Substitutions in a minibinder against a Corynebacterium nuruki HEPN domain

The starting design was an 84-residue helical minibinder, modelled against the SAV-6107-like HEPN domain-containing protein from Corynebacterium nuruki. All structures and binding effects described here came from prediction, and none from experiment.

Target sequence: MDGAELGLLFTALASEFQGFSRDLHDETATEIMDLMTGLPLVLRSIAPMTAVQRRALNRGSATTRTVGEDFKLMGVSVWRLVQRAERERYPLWRRALDDVHRIRNASVHANRSSLASLIEEGLVTWARWQAAKTMIGELVLGMDGAVTAYLRSVAMAEYSGG

Starting binder: MSASEKIIEAAKELLKLLKEGMPKSKAEDATLKKFFEAILDIEPEDIAEILEEVEDPELKEVIAEAFEEFGDFDDAEAAERAME

Predicted structure:
């Protein structure tokens, strides 16, 4: 499989991650609305609906920066949550995500000298794509788990706090 | 070793590997876990002080880039602001 074909596979993987990130962000907004018991529905939805409406994920790629920014709009430090939950695996996941975005950018924008440089670095290979697919698959599960666990801990504190 | 000492040591190791001619992606892979171990224990509020303590501009840039690339949003914002 040549470098251009591999670049398209990394691009597809980036697109899958983008779809997941938007879905998790939507779900998180809904969960936050549900946690704000004791307020009228209109007031409960203002902040999470504004975060969804203004998010960078609506206009561009799901990068580490844009995902981090959009979750922070809802008060969720997603990358710290994932890192603390999966301390040993998280570095591998973030490295894979960064590589996927670098290759996607070089491939999608028809920047052939940039893609050739990444191929020369050894980042664009079948083996590295298979590893990236595995790492991104683990990352999305880790993100879902860490955010879900955090929101449950907040709900338990609100129920128990008085 | 404090978290600030850990990130400085990780950055020194990366620069050493690069100056010895290791390809950038390989040097980054070799130091990756050290950077993440340090970043986990550093709060965004402390990043400016850490960068001020480092006199070498090349080392300072490596540390700031690590926060921008591997930190959460607040880490990246603090590092960018400190490097203005």
């Amino acid at each position: 499989m040549d470098g251009a074909e591999l670049g398209l596979l990394f691009t597809a993987l980036a697109s899958e991650f983008q779809g997941f990130s938007r879905d998790l962000h939507d779900e998180t907004a809904t969960e936050i609305m549900d946690l704000m018991t004791g307020l009228p529905l209109v007031l409960r939805s203002i902040a999470p609906m504004t975060a969804v409406q203004r998010r960078a994920l609506n206009r561009g790629s799901a990068t580490t920066r844009t995902v981090g920014e959009d979750f922070k709009l809802m008060g969720v430090s997603v990358w710290r949550l994932v890192q603390r939950a999966e301390r040993e695996r998280y570095p591998l996941w973030r490295r894979a995500l960064d590589d996927v975005h670098r290759i996607r950018n070089a491939s999608v924008h028809a920047n052939r000298s940039s893609l050739a440089s990444l191929i020369e670095e050894g980042l664009v290979t079948w083996a590295r794509w298979q590893a990236a697919k595995t790492m991104i698959g683990e990352l999305v599960l880790g993100m879902d788990g860490a955010v879900t666990a955090y929101l449950r801990s907040v709900a338990m504190a609100e129920y128990s706090g008085g | 070793m404090s978290a600030s000492e850990k990130i400085i040591e990780a950055a020194k190791e990366l620069l050493k590997l690069l100056k010895e001619g290791m390809p950038k992606s390989k040097a980054e892979d070799a130091t990756l876990k050290k950077f993440f171990e340090a970043i986990l224990d550093i709060e965004p509020e402390d990043i400016a002080e850490i960068l001020e303590e480092v006199e070498d501009p090349e080392l300072k840039e490596v540390i700031a880039e690590a926060f921008e690339e591997f930190g959460d949003f607040d880490d990246a914002e603090a590092a960018e602001r400190a490097m203005e």

The binder's second helix lay across the target, with Leu32 and Phe36 around target Pro91, Leu40 against target Gln83 and Arg87, and Glu28 and Asp29 paired with target Arg95. At the end of the fourth helix, the backbone of binder Glu69 and Phe70 hydrogen-bonded to target Arg94. The following loop and fifth helix brought acidic side chains to target Arg65, Lys72 and Arg80. Each variant was built on the best design up to that point, called the reference, which at first was this starting design.

1. L40A with A76S greatly reduced predicted target engagement. Binder Leu40 had rested against target Gln83 and Arg87, and binder Ala76 against target Arg65, but the variant could not be placed reliably on the target. Alanine removes most of leucine's nonpolar surface and serine adds a polar hydroxyl, so either could have contributed. Both were discarded.

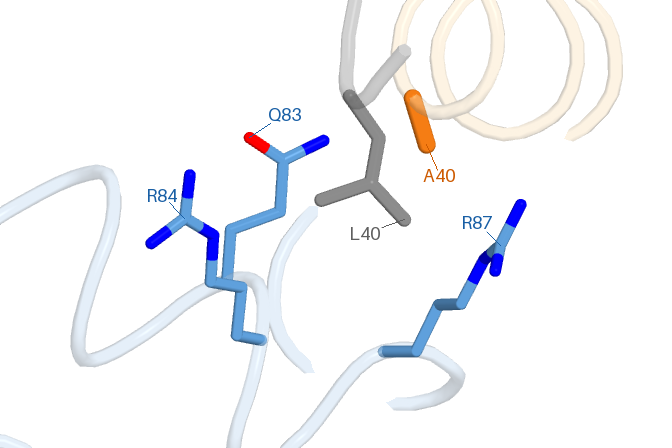
L40A beside target Gln83, Arg84 and Arg87, with the old side chain in gray, the new one in orange and target residues in blue. These views use one predicted model apiece and draw its polar contacts as dashes; only those that persist from model to model count as bonds in the text.

2. L40I made binding stronger on this prediction, and became the reference. Isoleucine kept leucine's contacts with target Gln83 and Arg87, added Arg84, and hydrogen-bonded through its backbone to Arg80. Elsewhere, binder Lys33 gained a salt bridge to target Glu88 and contact with Pro91. The two side chains are the same size, so the earlier branch point of isoleucine probably let this end of the helix sit a little differently.

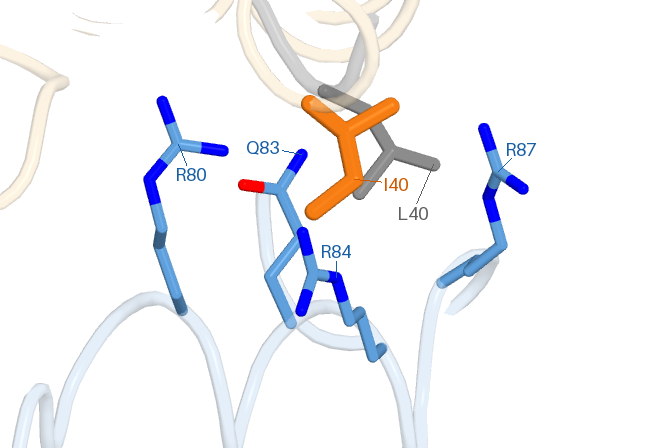
L40I with target Arg80, Gln83, Arg84 and Arg87.

3. F36W with E77H gave a variant that may well bind far less tightly than the reference, according to the modelling. Binder Phe36 had nestled against target Tyr90, Pro91 and Arg94, while binder Glu77 formed a salt bridge with target Arg65. No dependable binding arrangement emerged. The larger indole may not have fitted, and histidine gave up the negative charge, but the two effects could not be separated. Neither substitution was kept.

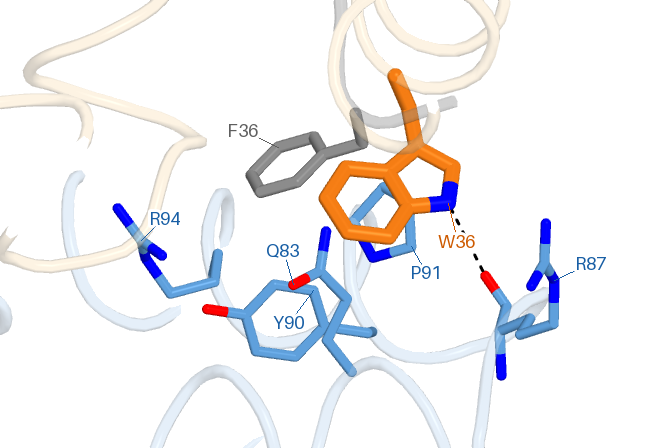
F36W among target Gln83, Arg87, Tyr90, Pro91 and Arg94.

4. K19R probably made no difference to predicted binding, and the reference stayed as it was. This position lay in the binder's first helix, where neither lysine nor arginine touched the target consistently, and the charge was unchanged. Binder Lys33 lost its contact with target Pro91, which suggested that this contact contributed little.

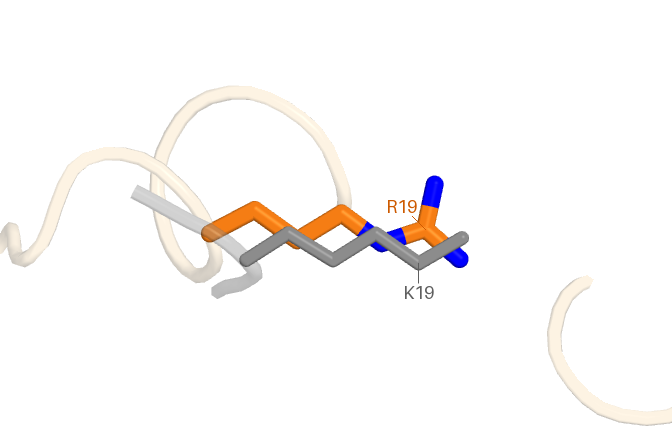
K19R, with no target residue close enough to be drawn.

5. The binder with F70S was expected to bind far less avidly than the reference, and was dropped. Serine retained the backbone hydrogen bond to target Arg94, so that bond did not explain the result. Further along, binder Asp72 lost contact with target Ser77 and its hydrogen bonds to the backbone of Val78 and Trp79, although the second helix picked up some contacts. My inference is that the phenyl ring helped hold the neighbouring binder loop in shape.

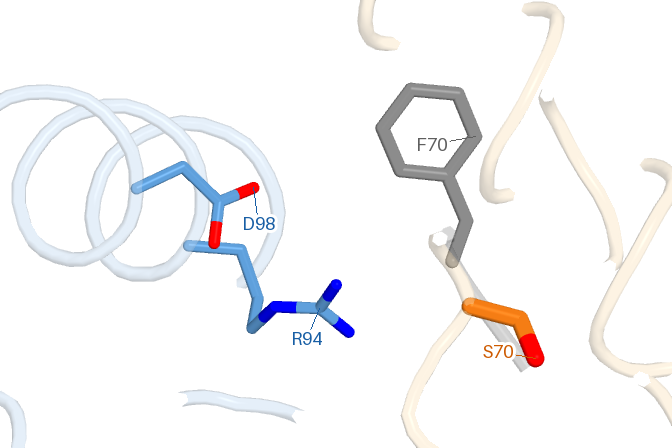
F70S near target Arg94 and Asp98.

6. D29Q with E43A reduced predicted engagement, so neither was carried forward. Binder Asp29 had formed a salt bridge with target Arg95, which the neutral glutamine only grazed, and binder Ser25 lost its backbone hydrogen bond to the same arginine. Loop position 43 made only marginal contact with target Arg80 as either residue. The lost salt bridge was the likelier cause, though both substitutions removed negative charge near a basic surface.

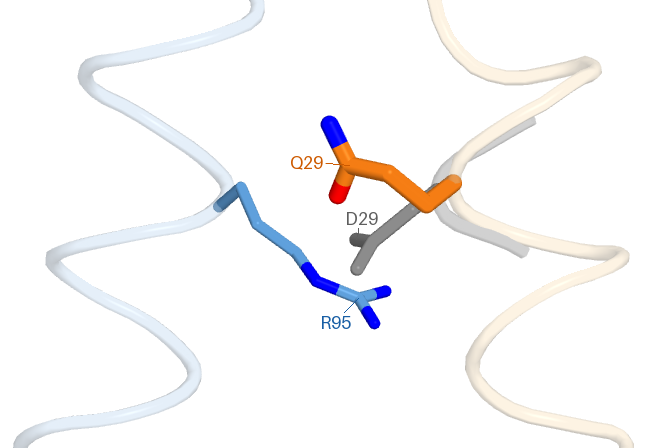
D29Q beside target Arg95.

7. E37Q made binding weaker on this prediction and was not retained. Binder Glu37 had just brushed target Gln83, and glutamine found no consistent partner. Such a small change in contacts did not account well for the outcome. Possibly the carboxylate had been useful at longer range, given the many arginines on this face of the target.

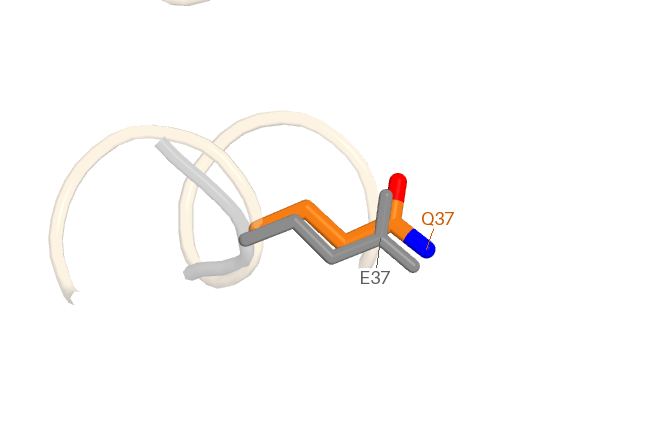
E37Q, with no target residue within drawing distance.

8. F73P, taken alone, may well bind less tightly than the reference, going by the prediction, and was set aside. Binder Phe73, at the start of the fifth helix, had covered target Arg65, Gly68, Glu69 and Lys72. Proline kept the others but no longer reached Arg65. Next door, binder Asp72 traded its hydrogen bonds to the target Val78 and Trp79 backbone for a salt bridge with Arg80. The smaller ring and restricted backbone could both have mattered.

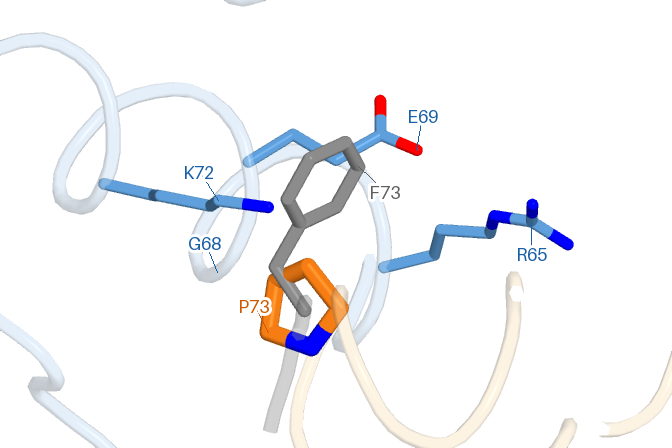
F73P facing target Arg65, Gly68, Glu69 and Lys72.

9. I40N with D75Y probably impaired binding severely, as modelled, and both were rejected. Binder Ile40 had lain against target Gln83, Arg84 and Arg87, and binder Asp75 had paired with target Arg80. The variant's position on the target was too uncertain to read new contacts. A short polar side chain replaced a nonpolar one while an ion pair was removed, so neither change could be singled out.

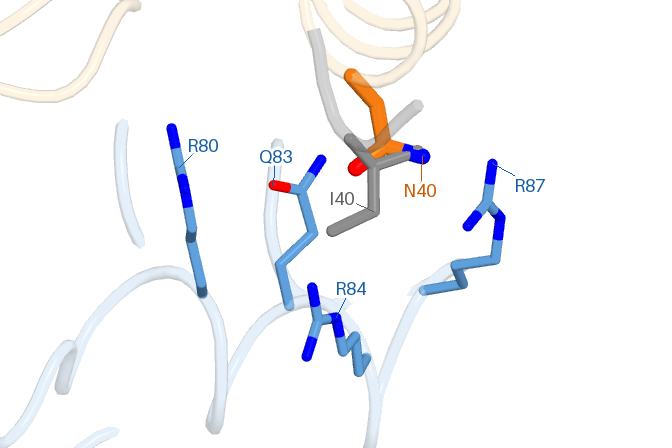
I40N with target Arg80, Gln83, Arg84 and Arg87.

10. The binder with E43R and D72E was expected to bind much less avidly, leaving the reference unchanged. Binder Asp72 had hydrogen-bonded to the backbone of target Val78, Trp79 and Arg80. Glutamate kept only the bond to Arg80, and binder Phe73 came away from target Gly68 and Lys72. The extra methylene may have spoiled a fit that depended on length. However, Arg43 also lost the faint contact with target Arg80 and reversed a charge near it, so the cause remained uncertain.

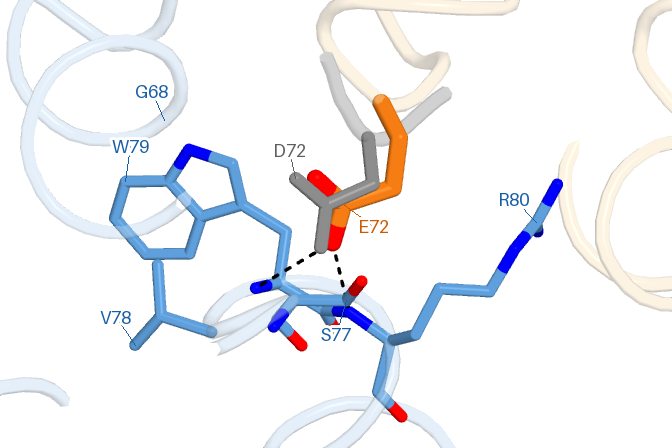
D72E near target Gly68, Ser77, Val78, Trp79 and Arg80.

11. E28D sharply reduced predicted engagement and was discarded. Binder Glu28 had formed a salt bridge with target Arg95, and with aspartate there the complex could no longer be modelled with confidence. The charge was the same, which pointed to reach as the problem. Aspartate is also less favorable within a helix, which may have added to the cost.

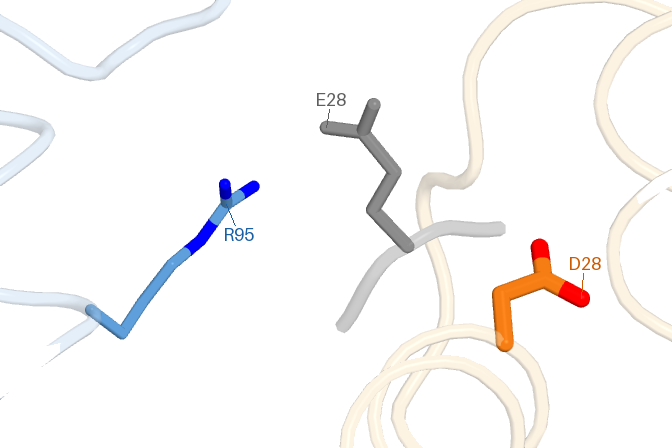
E28D beside target Arg95, with the variant laid onto the earlier design's pose.

12. D29L with F36S made binding far weaker on this prediction, and neither survived. The pair removed the carboxylate of binder Asp29 from target Arg95 and the ring of binder Phe36 from target Tyr90, Pro91 and Arg94. No credible docking remained. Since a salt bridge and a central nonpolar contact went together, their shares of the loss were unknown.

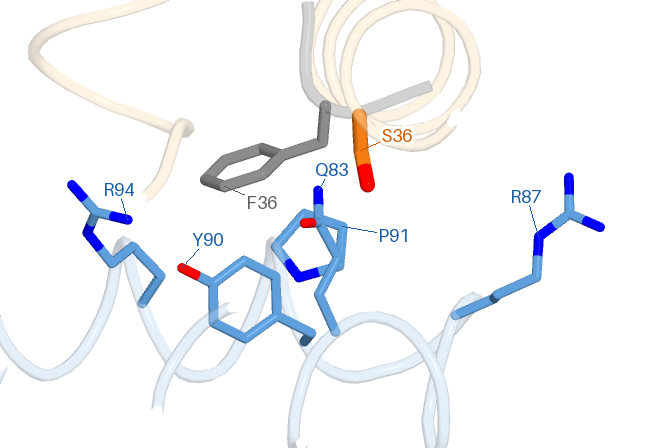
F36S among target Gln83, Arg87, Tyr90, Pro91 and Arg94.

13. F36R, taken alone, gave a variant that may well bind far less tightly than the reference, judging by the model. It had no well-defined placement and was dropped. Arginine put a flexible, positively charged side chain where the ring had met target Tyr90 and Pro91, right beside target Arg94. Together with the tryptophan and serine variants, this suggested a site suited to phenylalanine's size and lack of charge, although only this variant isolated the position.

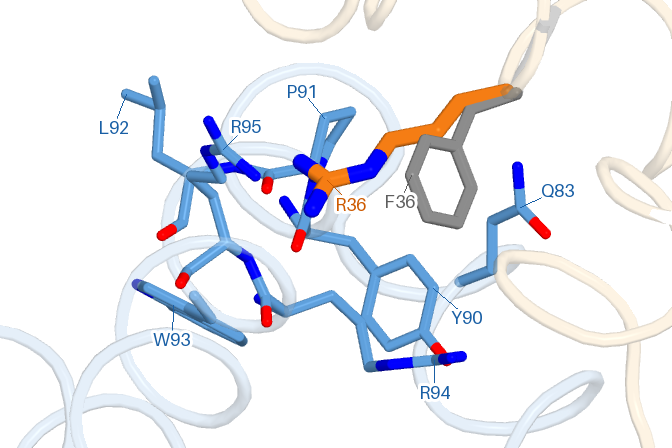
F36R laid onto the earlier design's pose, with target Gln83, Tyr90, Pro91, Leu92, Trp93, Arg94 and Arg95.

14. A76M probably impaired binding greatly, by this prediction, and was not kept. The methyl group of binder Ala76 had sat against target Arg65, and the methionine variant yielded no trustworthy complex. A long side chain may have crowded that arginine, which also served as the partner for nearby acidic residues of the binder.

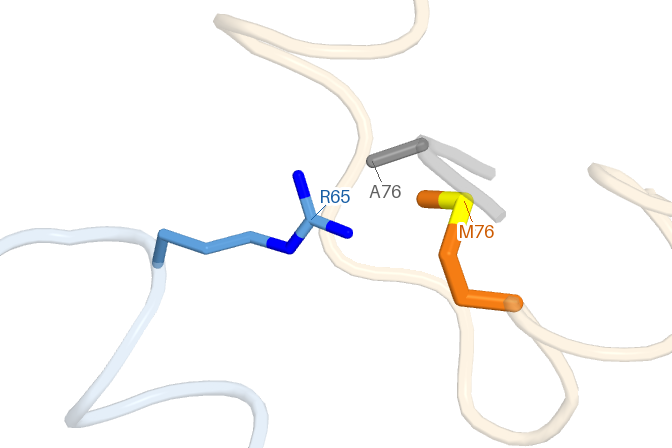
A76M beside target Arg65, with the variant laid onto the earlier design's pose.

15. The binder with K33F was expected to bind more avidly, and became the new reference. Binder Lys33 had formed a salt bridge with target Glu88 and touched Pro91. Phenylalanine gave up the bridge and lay against both Pro91 and Leu92. Covering this nonpolar patch, alongside binder Leu32 and Phe36, was apparently worth more than an ion pair that competed with water.

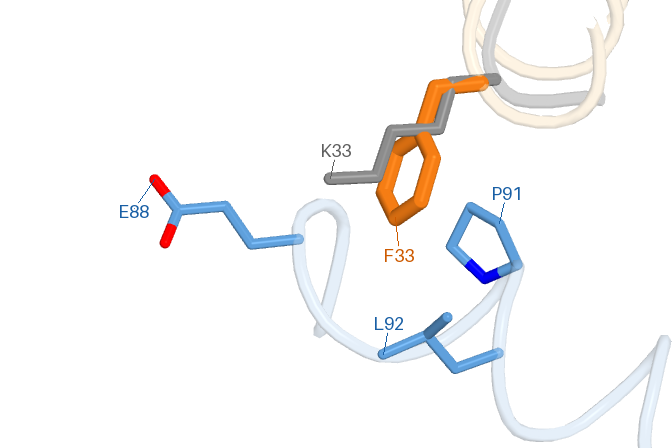
K33F with target Glu88, Pro91 and Leu92.

16. I40Y with E69R improved predicted engagement, and the pair was carried forward as the reference. Binder Glu69 had sat close to the like-charged target Asp98. Arginine turned that into a salt bridge and kept the backbone hydrogen bond to target Arg94, although it now lay near target Arg95 and Arg102. Tyr40 stayed against target Gln83 and Arg87 but lost isoleucine's contacts with Arg80 and Arg84. Binder Lys24 and Ser25 also engaged target Glu121. The charge reversal was an appealing explanation, but no variant tested it alone.

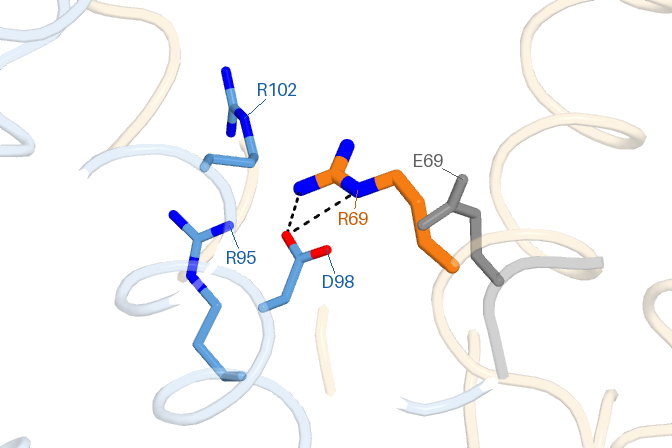
E69R near target Arg95, Asp98 and Arg102.

17. Y40R left binding no different on this prediction, so the reference kept its tyrosine. The ring had rested against target Gln83 and Arg87, whereas arginine merely brought a like charge close to Arg87. The contacts did not explain why this was tolerated. Position 40 may have mattered less once Phe33 and Arg69 were present.

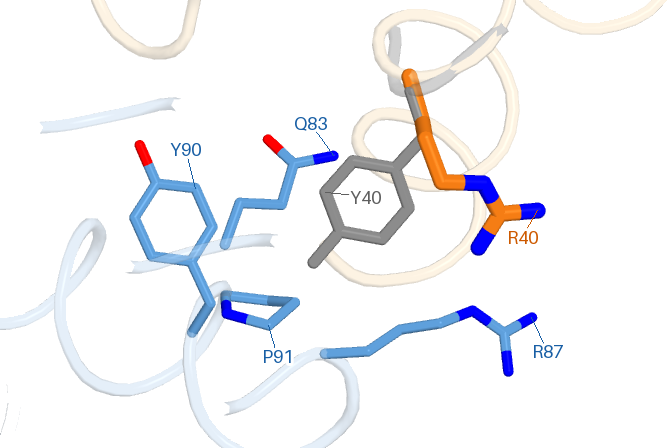
Y40R with target Gln83, Arg87, Tyr90 and Pro91.

The best design overall was variant 16, which differed from the start by K33F, L40Y and E69R. Its interface was modelled with confidence, and it was predicted to bind far better than the starting design.

Final binder: MSASEKIIEAAKELLKLLKEGMPKSKAEDATLFKFFEAIYDIEPEDIAEILEEVEDPELKEVIAEAFERFGDFDDAEAAERAME

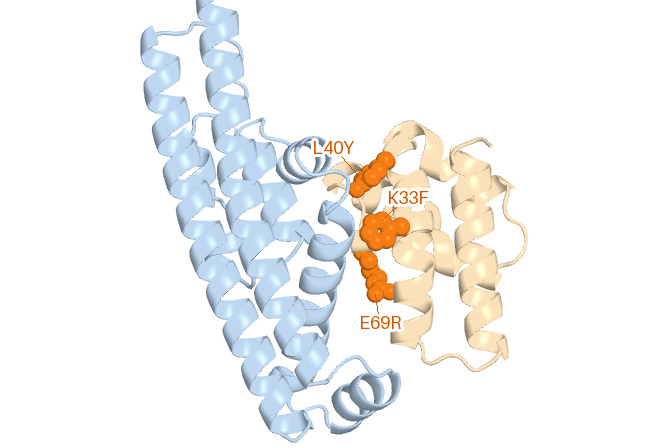
The whole final complex, with the target in pale blue, the binder in pale orange and the side chains that differ from the start as orange spheres.

For this target, the predictions favored a nonpolar cluster flanked by well-matched charges. Binder Leu32, Phe33 and Phe36 covered the patch around target Tyr90, Pro91 and Leu92. Phenylalanine did better than lysine at 33, and no replacement tried at 36 held up. Target Arg95 was served by binder Glu28 and Asp29, with glutamate strongly preferred to aspartate at 28. Binder positions 69 to 71 offered backbone hydrogen bonds to target Arg94, with an aromatic ring favored at 70. A positive side chain at 69, facing target Asp98, belonged to the best design, though its own contribution was unresolved.

Position 40 was more permissive: isoleucine improved on leucine, and tyrosine and arginine were comparable in the last background. In the fifth helix, the predictions favored Phe73 and a small residue at 76, and the final model paired binder Asp74 and Glu80 with target Lys72 and Arg65. The changes to avoid were shortening Glu28, putting a positive charge at 36, removing the ring at 70 or 73, and adding bulk at 76. Removing the binder's acidic groups also called for caution, since even neutralizing the peripheral Glu37 weakened predicted binding.